Biochemist: A phenylalanine stands out among the aliphatic side chains of this largely helical site. The target is a baseplate protein J-like domain-containing protein from Pseudomonadota: MGQLTPQGYVAERLDAILARLEAGLRRIYGEDIDLSPDSPDGQAIGLFAQGLADINELGAVIYRAMDPDYAGGKWLEQRVAYAGLRRRGSRYSRMPSVILLGTPHRTIPAGVVVSDPRRVRWLLLTDVTLNDAGAGRGDFRSEERGNFKNAIDTQLRIETIVNGWETATTFAETEVGEPEELDPELRTRFARSRARAAQNSADGIEAKIGELPDVRDVLCLENFTSVTDENGLPPHSINVIVDGGDADAIAQIIFDNKTAGTDMLGDVERMAFDGKGRPRRVWFDRTKIIDCAAYIEVKRNRGVEGVDEEGIKKAIAAYSIAMGDDVKLSRLFTPINTVAGFSVDVLKIGFVGDQLVSHNLPIGVRERARFLAEDIEVIVL

The starting design is a 64-residue minibinder: MTKEERQEEVYELFDETLEQLRRLLAELAELGPDEFEREFIEEAFRRLNAIEFSVYHYIVNRDR

How do they meet?

Structural biologist: Binder helix 1 runs from target I28 toward Y63, and helix 2 returns past target I62, I55 and that phenylalanine, F48. All structures and outcomes here are computed, not measured.

Biochemist: Is the candidate with L13S and D63R a gain or a loss for binding?

Structural biologist: A large predicted loss, so the start remains the running best. In helix 1, L13 rests against target L21, G24 and L25, while D63 in helix 2 only grazes target Y29. The candidate cannot be placed reliably. Losing leucine's hydrophobic cover is a plausible cause, but the edits aren't separated.

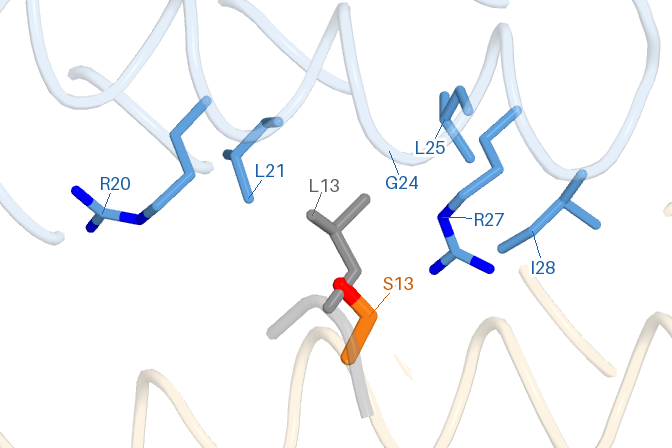
L13S near target L21, G24 and L25, with the old side chain gray, the new one orange and target residues blue. In every panel, a dashed line is a polar contact in that particular model; a bond that most other predictions lack is treated as absent in the text.

Biochemist: True or false: V10A with F40L makes a weaker binder.

Structural biologist: False, it is predicted to be stronger and becomes the running best. In helix 1, V10 contacts target L25, I28 and Y29; alanine just brushes the latter two, while binder L13 picks up target I28. In helix 2, L40 keeps phenylalanine's partners, target I62 and W75. Smaller nonpolar side chains may let the helices settle better, though either edit could be responsible.

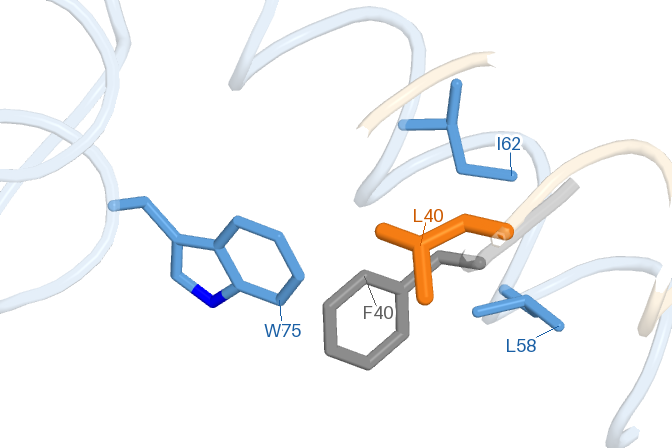
F40L beside target L58, I62 and W75.

Biochemist: Do E16I and D34E raise, lower or preserve binding?

Structural biologist: They preserve predicted binding and aren't kept. In helix 1, E16 skims target M1 and R20, whereas isoleucine leans on that arginine. In the loop, D34E trades a salt bridge with target R79 for packing against target Y82. The changes may offset each other.

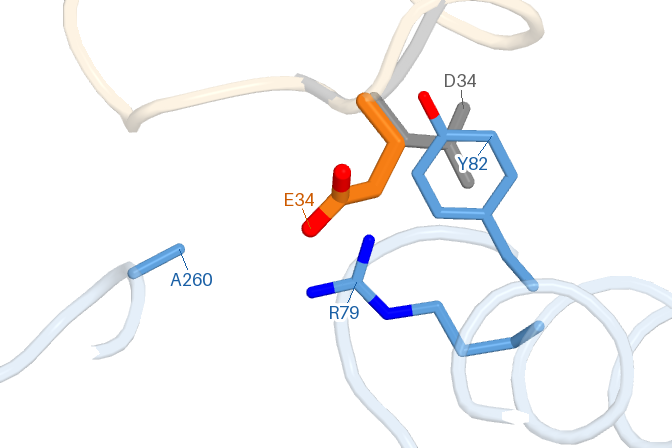
D34E with target R79 and Y82.

Biochemist: Does the candidate with L25V, E37R and S54R bind more tightly than the running best?

Structural biologist: No, about as tightly in the prediction, so it is set aside. L25V loses a faint contact with target I55, and S54R loosens contact with target F48. In helix 2, E37R gives up the salt bridge to target R79 but keeps target M66 and adds I62. New packing elsewhere, including binder F36 against target R79, may compensate.

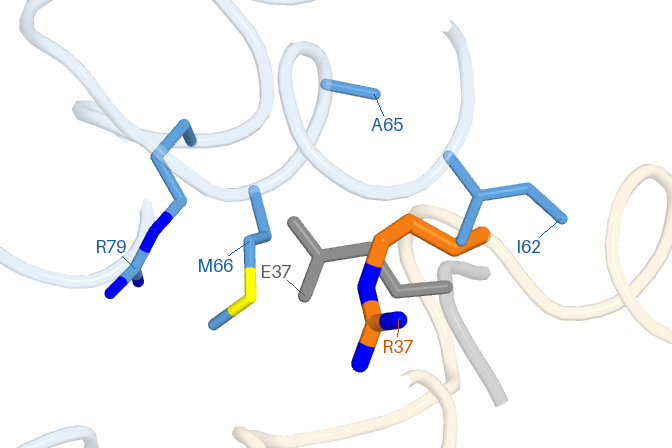
E37R among target I62, M66 and R79.

Biochemist: Gain, loss or no change from Q20N, E27Q and L31M?

Structural biologist: A predicted gain, and all three helix 1 edits join the running best. Like glutamine, N20 touches target M1 and hydrogen-bonds to the target's G2 backbone. Q27 settles against target L4, which E27 hardly reaches. M31 releases that leucine but keeps target Y63 and M66. A neutral amide may suit a hydrophobic neighbour better than a charge does, though no edit is isolated.

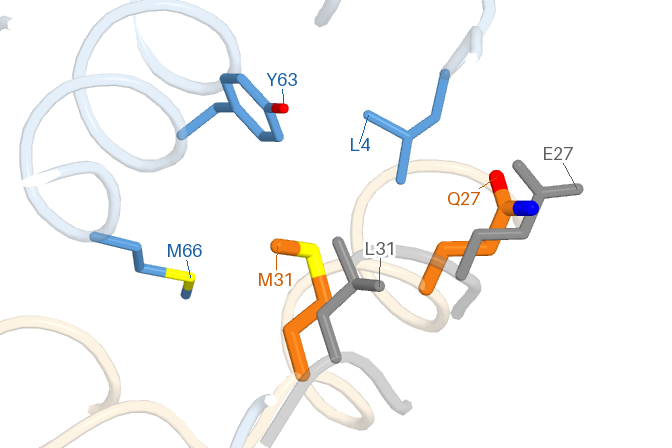
L31M and E27Q with target L4, Y63 and M66.

Biochemist: Does a candidate with E16Q, L40G and L48G gain or lose affinity?

Structural biologist: It loses predicted affinity and is dropped. Position 16 still meets target M1. In helix 2, however, L40G replaces packing against target I62 and W75 with glancing contacts, and L48G nearly lets go of target I55. Binder F36 also loses target W75. The glycines probably remove hydrophobic surface and destabilize the helix.

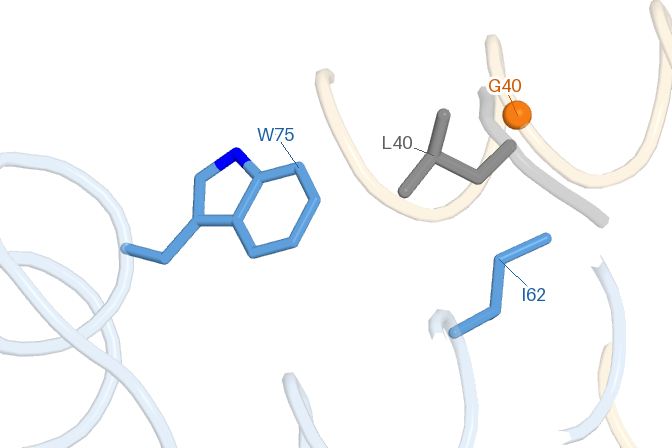
L40G beside target I62 and W75.

Biochemist: In your view, are F36E and A44N a gain or a loss?

Structural biologist: Seemingly a loss, as modelled, so neither stays. Early in helix 2, F36 lies against target W75 and Q78, while glutamate finds no lasting partner. N44 contacts target L58 as alanine does. Either removing the aromatic ring or putting an amide beside leucine could be costly.

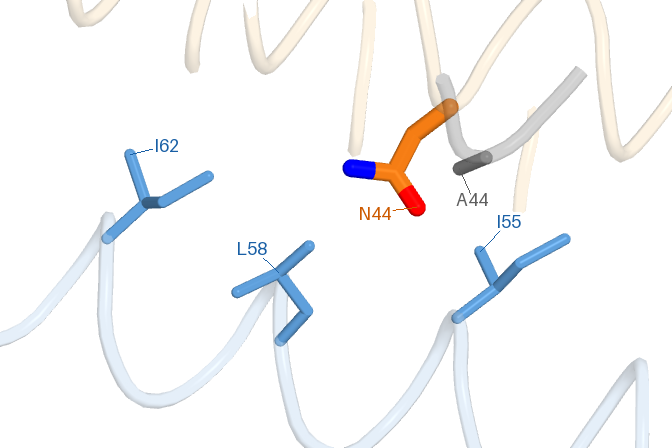
A44N near target I55, L58 and I62.

Biochemist: True or false: E9A with L24I weakens binding.

Structural biologist: False; computed binding barely shifts, and the running best stands. Both sit in helix 1. A9 retains target I28, and I24 retains target G2, Q3 and Y9. Binder positions 24 and 27 both lose target L4, suggesting those contacts are dispensable here.

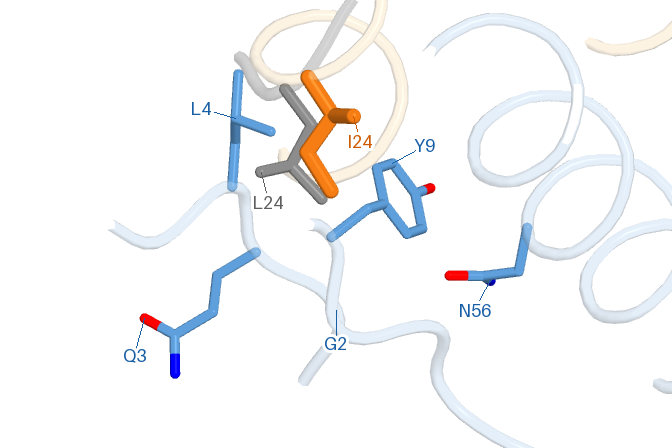
L24I with target G2, Q3, L4 and Y9.

Biochemist: Do T17H, L24I and D63E raise, lower or preserve binding?

Structural biologist: They are expected to preserve it, and none is carried forward. In helix 1, T17H keeps target L52 and exchanges a hydrogen bond to target R20 for packing against target M1, I17 and R20. I24 again loses target L4, while E63 makes fuller contact with target Y29. Broader packing may simply balance the losses.

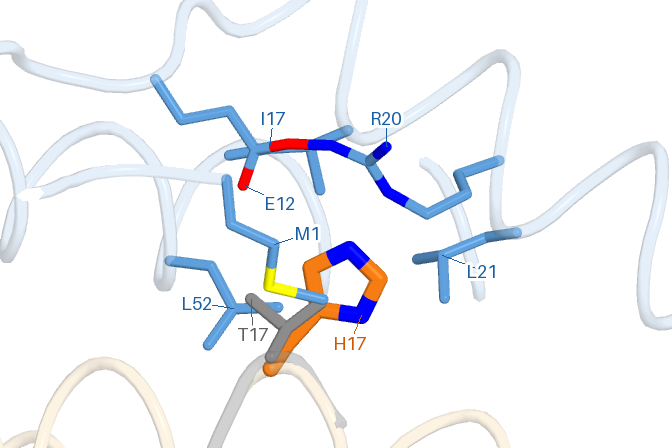
T17H among target M1, I17, R20 and L52.

Biochemist: Does the candidate with T17P and L18I bind more tightly than the running best?

Structural biologist: No, modelled binding is about equal, so it isn't adopted. P17 keeps target L52 without the hydrogen bond to target R20, and position 18 grazes that leucine either way. Proline usually strains a helix, but new hydrogen bonds from binder R6 and R64 to the target backbone may compensate.

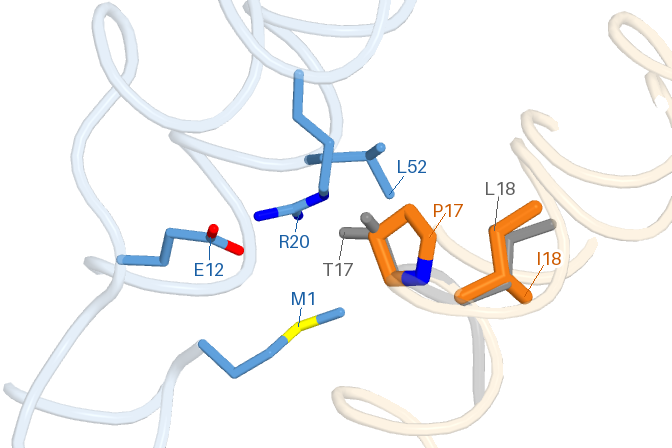
T17P and L18I near target R20 and L52.

Biochemist: Gain, loss or no change from L21S and A44V?

Structural biologist: A large predicted loss; both are discarded. Binder L21, in helix 1, nestles against target L52, I55 and N56, whereas serine offers only a hydrogen bond to that asparagine. Binder L13, E16 and T17 also lose contacts. V44 keeps target L58 and adds target I55. I suspect a lost hydrophobic anchor, although valine could also crowd the interface.

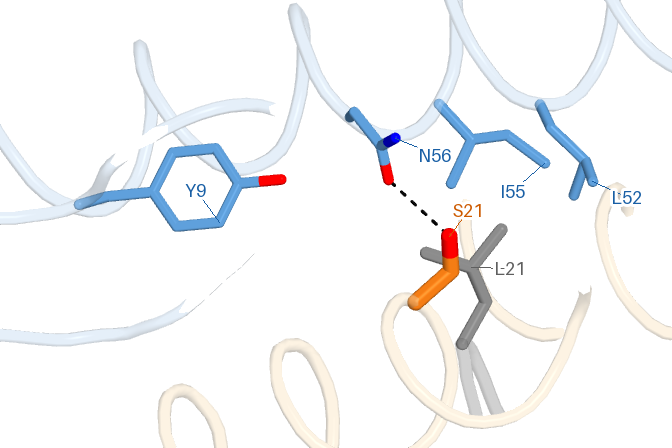
L21S with target L52, I55 and N56.

Biochemist: Explain whether L13A, F14L and R47K together gain or lose affinity.

Structural biologist: They lose computed affinity, leaving the running best unchanged. L13A abandons packing against target L21, G24, L25 and I28, merely brushing target R27 and I28. Next door, F14L keeps target L21 but swaps target F48 for L25. In helix 2, K47 still meets target I55. Reduced hydrophobic bulk on helix 1 is a likely cause, consistent with the L13S candidate.

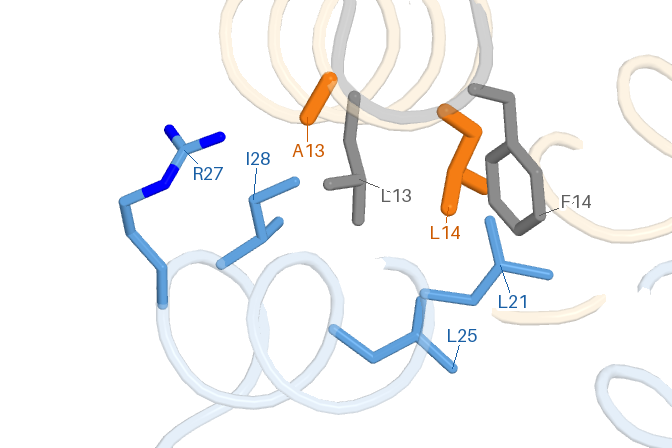
L13A and F14L near target L21, L25, R27 and I28, with the old binder laid onto the new pose.

Biochemist: Would you call L25A with R47V a gain or a loss?

Structural biologist: A large loss in predicted binding, so neither is kept. L25A removes helix 1's light touch from that position on target I55, as the tolerated L25V does, and V47 contacts that isoleucine just as arginine does. The contacts don't explain this result.

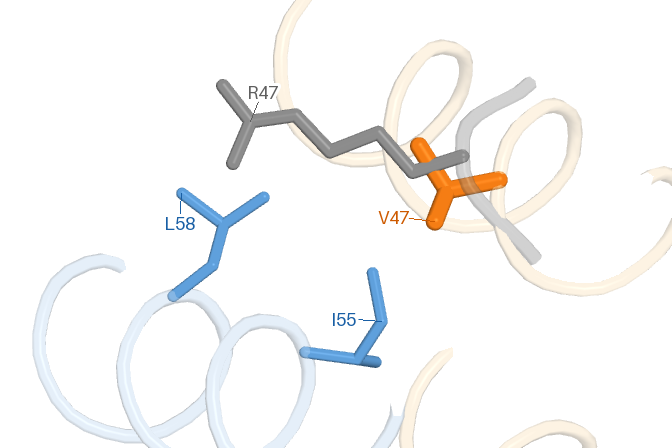
R47V beside target I55 and L58.

Biochemist: Which design is best overall?

Structural biologist: The one carrying V10A, Q20N, E27Q, L31M and F40L, predicted to bind far better than the start, with a confidently modelled interface: MTKEERQEEAYELFDETLENLRRLLAQLAEMGPDEFERELIEEAFRRLNAIEFSVYHYIVNRDR

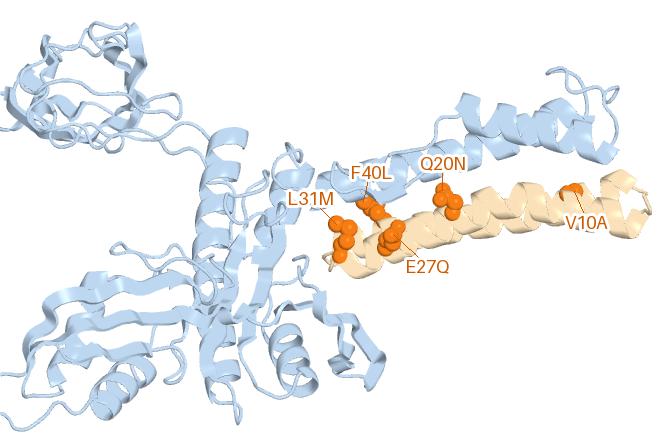
The whole final complex, with the target pale blue, the binder pale orange and side chains that differ from the start as orange spheres.

Biochemist: What does this target want from a binder?

Structural biologist: The predictions favor a long hydrophobic face: binder leucines at 13 and 21, aromatics at 14 and 36, leucines at 40 and 48, and small side chains at 10 and 44. Neutral amides at 20 and 27 and methionine at 31 also fit. These are inferences from grouped edits. Binder L28, I51, Y58 and R62 supply further contacts but are never varied, while individual polar bonds from binder 17, 34 and 37 appear replaceable. The predictions disfavor candidates that shrink the hydrophobic anchors to serine, alanine or glycine, put polar groups at both 36 and 44, or combine L25A with R47V.